Interviewer: The site on Cronobacter CpmK mixes acidic and polar side chains with exposed hydrocarbon, so an antibody must cover greasy surface without stranding charges. What do we start from?

The target: MRRLAALAILLISTSSMAQQTAPYRARLQQALNAQSLCLGETAWPVTSRAGADVWLHARMEALVDAGLVVSRREGPQKRWTLTPTGRAEFHRHHDFCYGKMRVRTLEIKPQRDGIQAIFTYDIPALPHWAKTPSLRMADSELDNLISGIDNVHYQAVFIRENNGTLRLARGPEPLDLLY

The starting Fv: VH: QVQLQESGPGLVKPSETLSLTCTVSGGSISIAGFYWGWIRQPPGKGLEWIGSISFSGRTYYNPSLKSRVTISVDTSKNQFSLKMNSMTAADTAVYYCARAAFPIFDSDFRHRSGPVKYWGQGTLVTVSS VL: QSALTQPPSVSGAPGQRVAISCTGSSANISSRNARHWYQQLPRTAPKLLIYGNNKRPSGVPDRFSGSQSGTSASLVITGLQPEDEADYFCQSNLGLGSFLVFGTGTKVTVL

Computed backbone of the complex, before any changes:
């Protein structure tokens, strides 16, 4: 009799915790789905004087290495235009987008000022061009987001409204940012 | 509680190499989500970012300094370092090590930068013959 | 040439409101690059004051607030206190987030 009662208590506890997190996972994922991860390269072609604007040239050459653009010297200037692969990516989004965060692990903590969600993420269907070493070196956001897959803890804070809906009040942002 | 402390020489001769080390305590340099960087401030002037190294080992440098800067990490000592070649009087400054966070996303989808949460106390480096 | 321009100084009496602008001076600073703000007391390291345009870390008084519109951002101090006398810097990133840039700095004087 004692051993059967202990097993029933453990089974109830694990089932109850899974049900408690599901609405928060759904709302968090909905918020993340609204935010495509993109390089922010929205205007083509790009032209710049050779030997000037070191930041721009380094970034454009990283996109060449990724197979999205080609470069051509035109007198004192360099010009970057889309490759066929780059054109296909650009037409899809009017940018080079590499995915969306998908929630992996999730922990919910009630707080005085709302409900804290602590999560890890992955980026499904990450395109090969986004993994290019020189592009990751030139784009810290890309590098951080890829390196953080199943690793970096993020937070979001929700407020439950009077009608029972969950409103995003803070984040998503790295968990340690506030500590 | 993360704390950062710079160490290295306070005086460097012109044309020599500056070598600084930042020791991290209260947290691991290998933990994902952060850049570890160097920022300098000439006396009475503004702040200039020198460069950073991510937890994954990738380096990012200010292009005006890139040709003479190297940043490295030693995870076994929980340290990261700055080497800057060919020092001149113009490089006299307080040098800070720092930790920056990853990009912030929120409802605006506008946040592509990370703040610098933790700073070392700073160390004055003077370049003088 | 900094990509972020701030007024060199502002002043106010105790209890007054002061505002510090931070304006992008480069095509690479856009509304998509958040502004962060730092307070630097004399002979100390900068301290994070505002992040993500308008968020306060724990321990920062609510008399400090931030906002952003277009390529310009603003730090506002209401109820100015003598201890608010310091240098204030904004910070963002060049391009698509790879490189940090600091504003030219603003000295706040409390009269």
């Amino acid at each position: 009799m004692r051993r059967l009662a202990a097993l029933a208590i453990l089974l109830i506890s694990t089932s109850s915790m899974a049900q408690q997190t599901a609405p928060y996972r759904a709302r968090l994922q909905q918020a993340l789905n609204a935010q495509s991860l993109c390089l922010g390269e929205t205007a083509w072609p790009v032209t710049s004087r050779a030997g000037a604007d070191v930041w721009l040239h380094a970034r454009m050459e990283a996109l060449v290495d990724a197979g999205l653009v080609v470069s051509r010297r035109e007198g004192p200037q360099k010009r970057w235009t889309l490759t066929p692969t780059g054109r296909a990516e650009f037409h899809r989004h009017h940018d080079f987008c590499y995915g969306k965060m998908r929630v992996r692990t999730l922990e919910i903590k009630p707080q005085r000022d709302g409900i804290q969600a602590i999560f890890t993420y992955d980026i499904p269907a990450l395109p090969h061009w986004a993994k290019t070493p020189s592009l990751r070196m030139a784009d810290s956001e890309l590098d951080n987001l890829i390196s953080g897959i199943d690793n970096v803890h993020y937070q979001a804070v929700f407020i439950r409204e009077n009608n029972g809906t969950l409103r995003l009040a803070r984040g998503p942002e790295p968990l340690d940012l506030l500590y | 509680q993360v704390q950062l402390q710079e160490s290295g020489p306070g005086l460097v001769k012109p044309s020599e190499t500056l070598s600084l080390t930042c020791t991290v305590s209260g947290g691991s340099i290998s933990i994902a989500g952060f850049y570890w960087g160097w920022i300098r401030q000439p006396p009475g002037k503004g702040l200039e970012w020198i460069g950073s190294i991510s937890f994954s080992g990738r380096t990012y440098y200010n292009p005006s300094l890139k040709s003479r800067v190297t940043i490295s990490v030693d995870t076994s000592k929980n340290q990261f370092s700055l080497k800057m070649n060919s020092m001149t009087a113009a490089d006299t400054a307080v040098y800070y090590c720092a930790r920056a966070a990853f990009p912030i996303f929120d409802s605006d989808f506008r946040h592509r930068s990370g703040p610098v949460k933790y700073w070392g106390q700073g160390t004055l480096v003077t370049v003088s013959s | 040439q900094s990509a972020l321009t701030q007024p060199p100084s502002v002043s106010g009496a105790p209890g007054q409101r002061v505002a510090i602008s931070c304006t992008g001076s480069s095509a690479n600073i856009s509304s998509r690059n958040a502004r962060h703000w730092y307070q630097q007391l004399p002979r100390t390291a900068p301290k994070l004051l505002i992040y993500g345009n308008n968020k306060r870390p724990s321990g920062v008084p609510d008399r400090f607030s931030g906002s952003q519109s277009g390529t310009s951002a603003s730090l506002v101090i209401t109820g100015l206190q003598p201890e608010d006398e310091a240098d204030y810097f904004c910070q963002s990133n060049l391009g698509l987030g790879s490189f940090l840039v600091f504003g030219t700095g603003t000295k706040v004087t409390v009269l």

Designer: Structures and binding outcomes here are all computed, not measured. Numbering runs sequentially along each chain. Antibody residues carry VH or VL; all others are the target's. The template is the best design so far.

Interviewer: VH Y35, in CDR-H1, hydrogen-bonds to S140 and N144. Does VH Y35L leave affinity intact?

Designer: Predicted affinity actually increases, making this the template. Leucine only grazes those residues, so the contacts don't explain the gain.

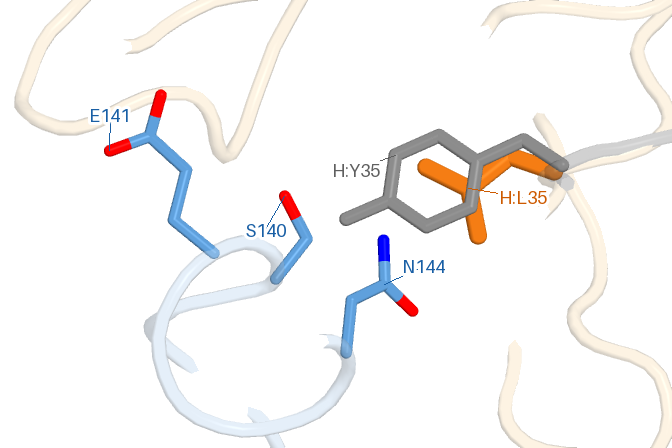
VH Y35L near S140, E141 and N144, with the old side chain gray, the new one orange and target residues blue. Throughout, dashed lines are the polar contacts of just the one model drawn; a bond that most other predictions lack is treated as absent in the text.

Interviewer: VH S54 skims D143, while VH R110 and VH G114 in CDR-H3 have no steady partner. What happens with VH S54R + VH R110Y + VH G114W?

Designer: Predicted binding decreases. No reliable pose emerges, so the cause is unclear.

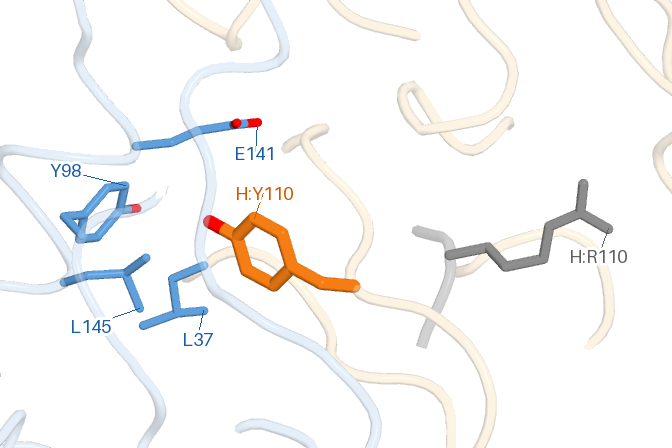
VH R110Y with L37, Y98, E141 and L145.

Interviewer: VL L96, in CDR-L3, rests against R59 and D139. Is VH G114W + VL L96G likely to strengthen binding?

Designer: No, it is predicted to be about neutral, so the template stays. Tryptophan hydrogen-bonds to S140 and covers N144, but glycine gives up the leucine's packing. These may cancel.

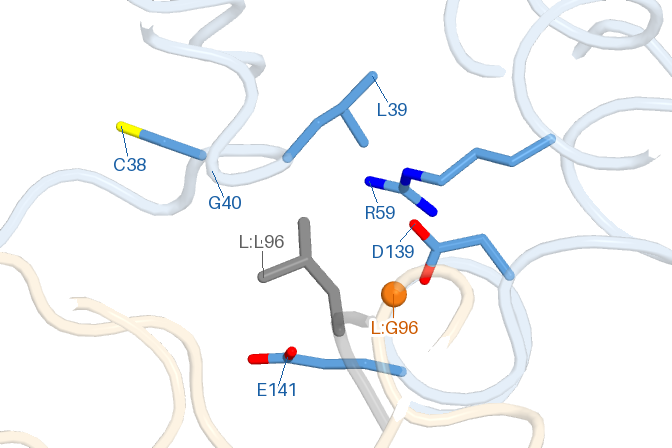
VL L96G with R59, D139 and E141.

Interviewer: VH R112 forms a salt bridge with E141. Is binding enhanced by VH R112M + VH G114W + VL L96G?

Designer: Yes, enhanced in the prediction, and all three enter the template. Only VH R112M separates this from the previous trial, so it makes the difference in this setting. Methionine finds no steady contact; perhaps the arginine cost more to strip of water than its salt bridge repaid.

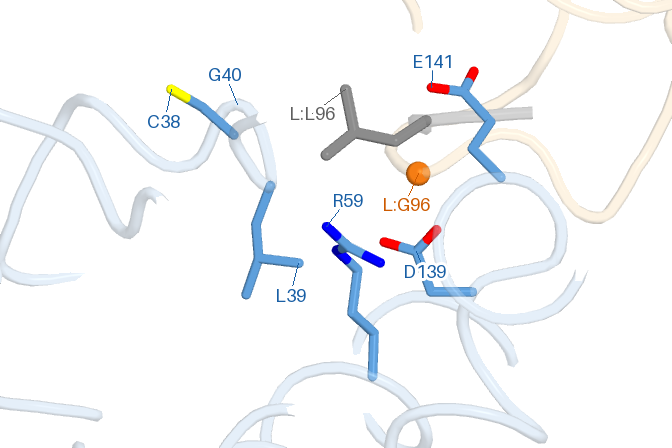
VL L96G with G40, R59, D139 and E141.

Interviewer: In CDR-H3, VH F102 lies against E141 and L145, VH F109 touches Q35, and VH P115 has no stable contact. Does VH F102L + VH F109E + VH P115L gain or lose affinity?

Designer: It is expected to gain, and becomes the template. VH L102 meets E141 and N144, while the other two make no lasting contact. VL G96 gains a backbone hydrogen bond to S140 as VL S98 loses its own. The loops may settle better, but no single mutation earns the credit.

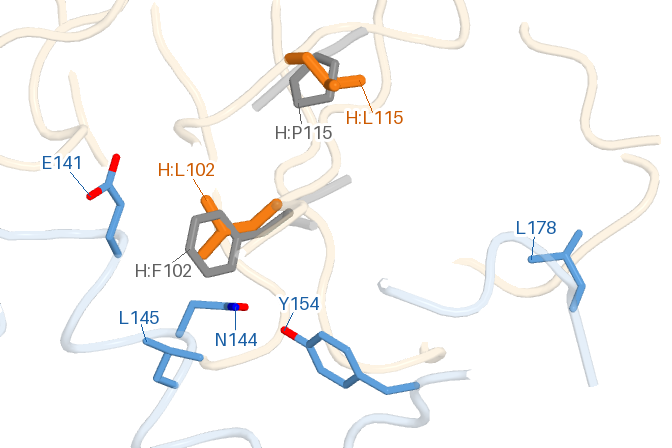
VH F102L and VH P115L with E141, N144, L145 and L178.

Interviewer: VL S31, in CDR-L1, has no steady partner. Tell me if VL S31A compromises binding.

Designer: No, predicted binding is intact, and the template stands. Alanine makes no steady contact either, so the hydroxyl seems dispensable.

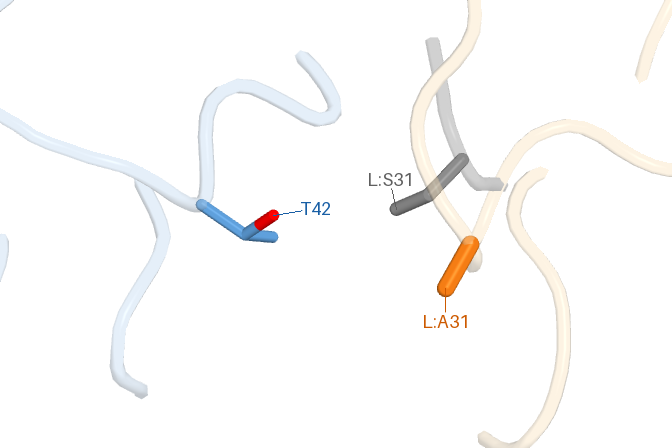
VL S31A near T42.

Interviewer: VH R58 pairs with D143, VH F105 nestles among L32, L37, M101 and P172, and VH W114 bonds to S140. Does VH R58N + VH F105R + VH W114Q preserve affinity?

Designer: No, predicted affinity drops sharply, with no dependable pose. Placing a charge in a greasy patch while removing a salt bridge and tryptophan packing could all contribute.

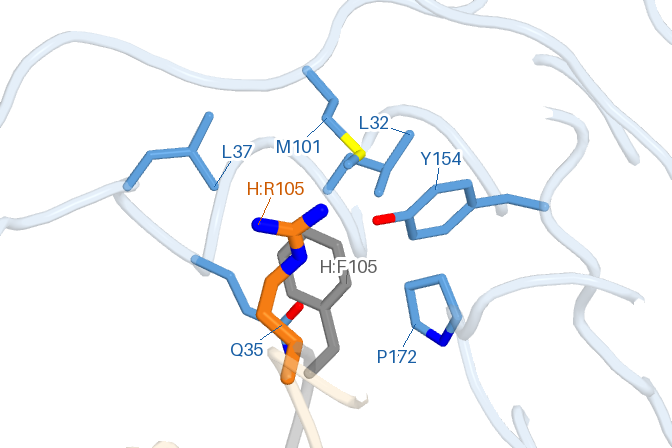
VH F105R with L32, L37, M101 and P172.

Interviewer: VH S107 just brushes Q35. What does VH S107K do?

Designer: Modelled binding stays put, as does the template. Lysine finds no partner and probably remains in water.

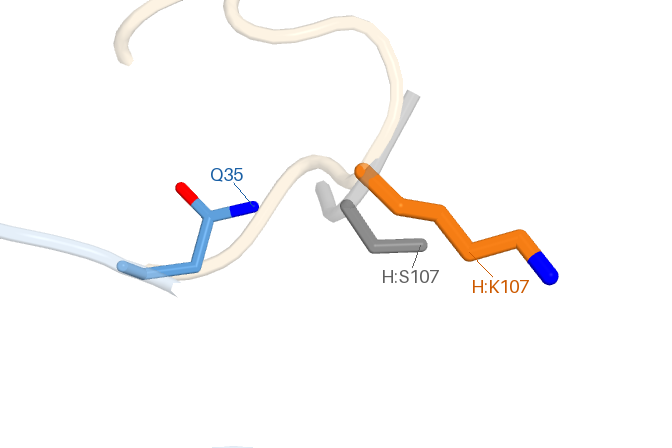
VH S107K near Q35.

Interviewer: VH R99 forms a salt bridge with D176, VH L102 contacts E141 and N144, and the VL G95 backbone bonds to R59. Is VH R99Y + VH L102V + VL G95A likely to strengthen binding?

Designer: No, it is predicted to weaken it greatly. All three replacements make only glancing contact, and VL G96 loses its backbone bonds. Tyrosine cannot replace the charge, valine may be too short, and alanine may distort CDR-L3.

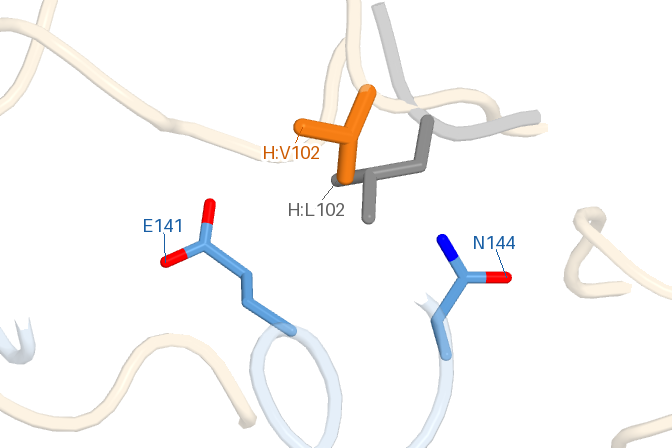
VH L102V with E141 and N144.

Interviewer: VH D106 hardly reaches Q35, and VL N93 grazes E141. Is binding enhanced by VH D106I + VL N93T?

Designer: Yes, computed binding improves, and both join the template. Isoleucine sits against L168 and P172, threonine hydrogen-bonds to E141, and VH M112 now reaches L37. Each plausibly suits its surroundings, hydrocarbon against hydrocarbon and hydroxyl against carboxylate, though their shares are unknown.

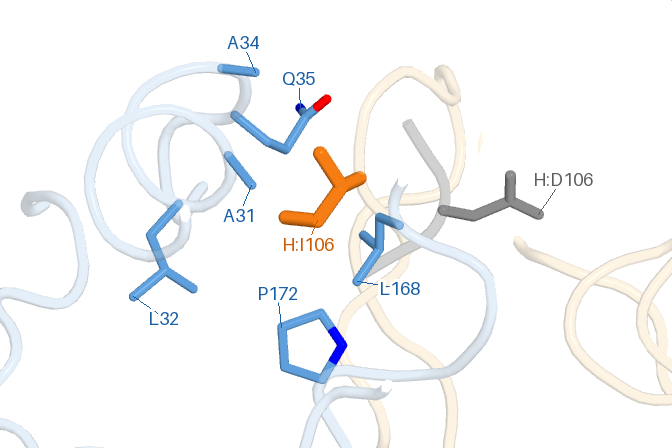
VH D106I with Q35, L168 and P172.

Interviewer: VH A101 touches P174, VL R32 pairs with D95, and VL G96 makes backbone bonds to S140 and E141. Assess VH A101W + VL R32H + VL G96K: gain or loss?

Designer: An expected loss of affinity. Tryptophan adds contact with E173 and lysine engages G40 and R59, but the salt bridge and glycine's bonds disappear. The new contacts apparently fail to compensate.

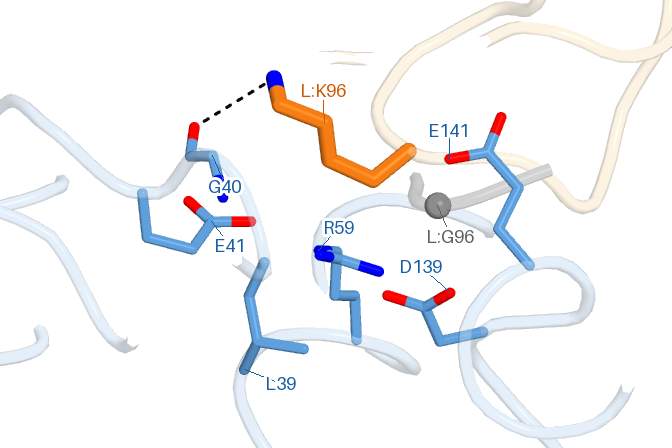
VL G96K with G40, R59 and E141.

Interviewer: VH F34, in CDR-H1, leans on P174. Does VH F34I compromise binding?

Designer: Yes, predicted binding suffers. Isoleucine loses P174 and only skims N144 and D176. A flat aromatic face probably fits the proline ring better than a branched chain.

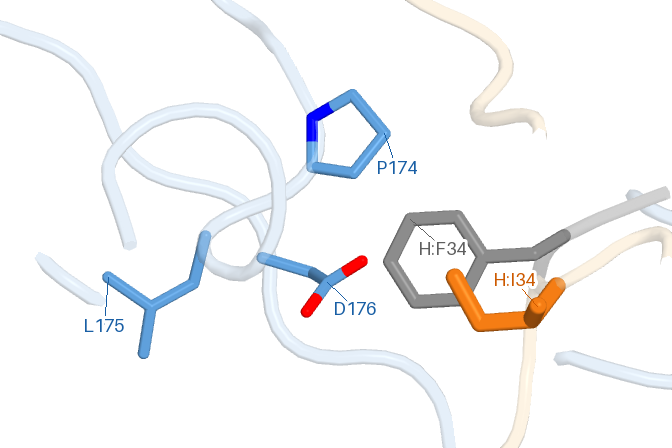
VH F34I with P174, L175 and D176.

Interviewer: VH P103 rests on E173, which also hydrogen-bonds to framework residue VL Y51. Does affinity survive VH P103G + VL Y51H?

Designer: No, modelled affinity drops. Histidine touches L177 instead, glycine scarcely meets P174, and VH I104 loses its backbone bond to P172. Proline may have braced CDR-H3, though the lost tyrosine bond could matter too.

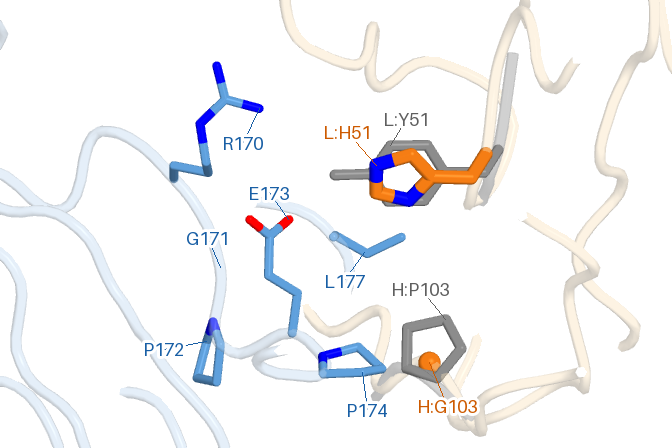
VL Y51H and VH P103G with P172, E173, P174 and L177.

Interviewer: VH F55 and VH D108 lightly touch N151 and Q35 respectively, and VL G96 bonds to S140 and E141. What follows from VH F55R + VH D108R + VL G96K?

Designer: Predicted binding decreases steeply. Lysine pairs with E41 but sits near the positive R59, and both arginines make little contact. The pose shifts and VH S56 loses D143, suggesting that the added charge disturbs the fit.

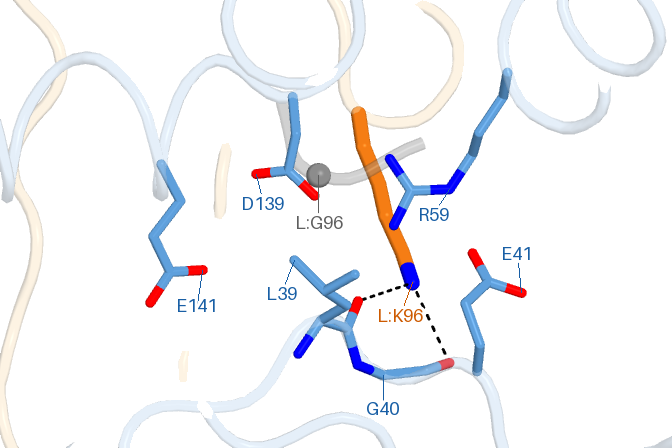
VL G96K with G40, E41 and R59.

Interviewer: VH I104 fits against M101, Y154 and P172, VH S113 skims E141, and VL G96 holds its backbone bonds. Might VH I104V + VH S113F + VL G96Q strengthen binding?

Designer: No, it is expected to be much weaker. Valine loses most of that packing, phenylalanine finds no partner, and glutamine trades the backbone bonds for contact with R59. Loosening both loops together probably explains it.

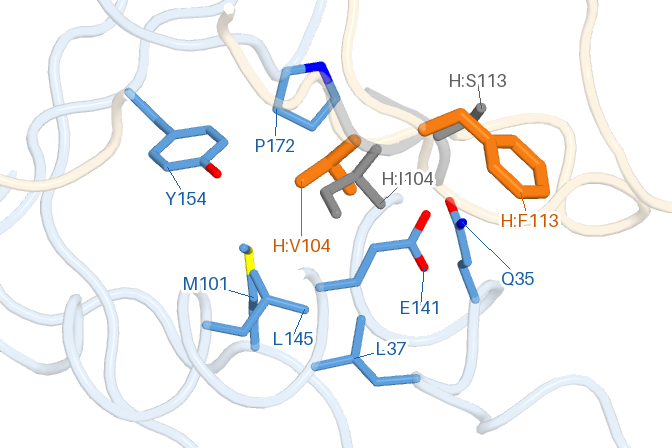
VH I104V and VH S113F with M101, E141, Y154 and P172.

Interviewer: VH A32 brushes N151 and V152, while VH L102 now contacts E141, N144 and L145. Is binding enhanced by VH A32I + VH L102I?

Designer: No, it is diminished in the prediction. VH I32 packs against S147 and V152, but VH I102 loses N144 and L145. Branching near the backbone may fit poorly there, as with valine, although neither appears alone.

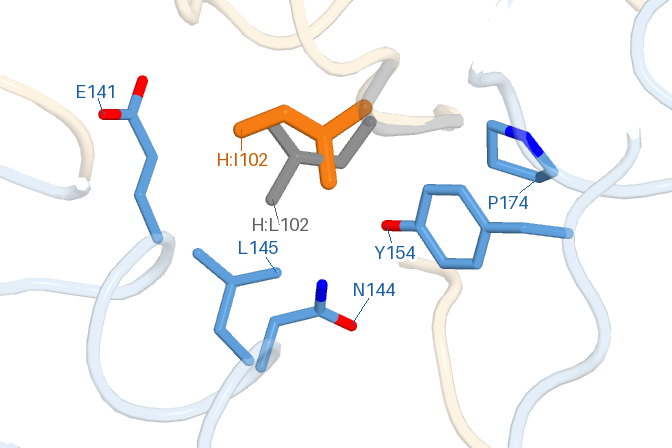
VH L102I with E141, N144, L145 and Y154.

Interviewer: Which design comes out best?

Designer: The one completed by VH D106I + VL N93T, with a confidently modelled interface and far better predicted binding than the start. It also carries VH Y35L + VH F102L + VH F109E + VH R112M + VH G114W + VH P115L + VL L96G.

Its sequence: VH: QVQLQESGPGLVKPSETLSLTCTVSGGSISIAGFLWGWIRQPPGKGLEWIGSISFSGRTYYNPSLKSRVTISVDTSKNQFSLKMNSMTAADTAVYYCARAALPIFISDERHMSWLVKYWGQGTLVTVSS VL: QSALTQPPSVSGAPGQRVAISCTGSSANISSRNARHWYQQLPRTAPKLLIYGNNKRPSGVPDRFSGSQSGTSASLVITGLQPEDEADYFCQSTLGGGSFLVFGTGTKVTVL

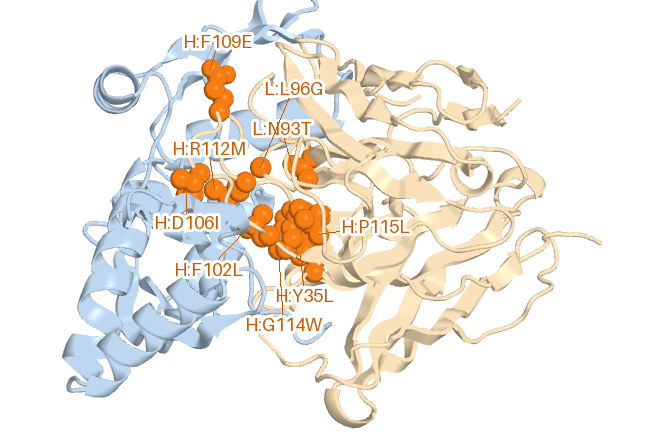
The final complex, with the target pale blue, the antibody pale orange and changed side chains as orange spheres.

Interviewer: What does this target want from a binder?

Designer: The predictions favor a largely hydrophobic CDR-H3: leucine at VH 102 against L145, isoleucines at VH 104 and 106 around P172, methionine at VH 112 by L37, and tryptophan at VH 114 over S140 and N144. They also favor leucine at VH 35 and phenylalanine at VH 34, the latter against P174.

The preferred designs keep salt bridges from VH R58 to D143, VH R99 to D176 and VL R32 to D95. VL T93 and VL Y51 offer hydroxyls to E141 and E173, while glycines at VL 95 to 97 bond through their backbones.

The predictions argue against shortening the hydrophobic anchors, putting charge at VH 105, loosening VH P103 or replacing VL G96 with a long polar side chain, though that evidence comes from combined mutations. An extra contact is a poor trade if it disrupts those already in place.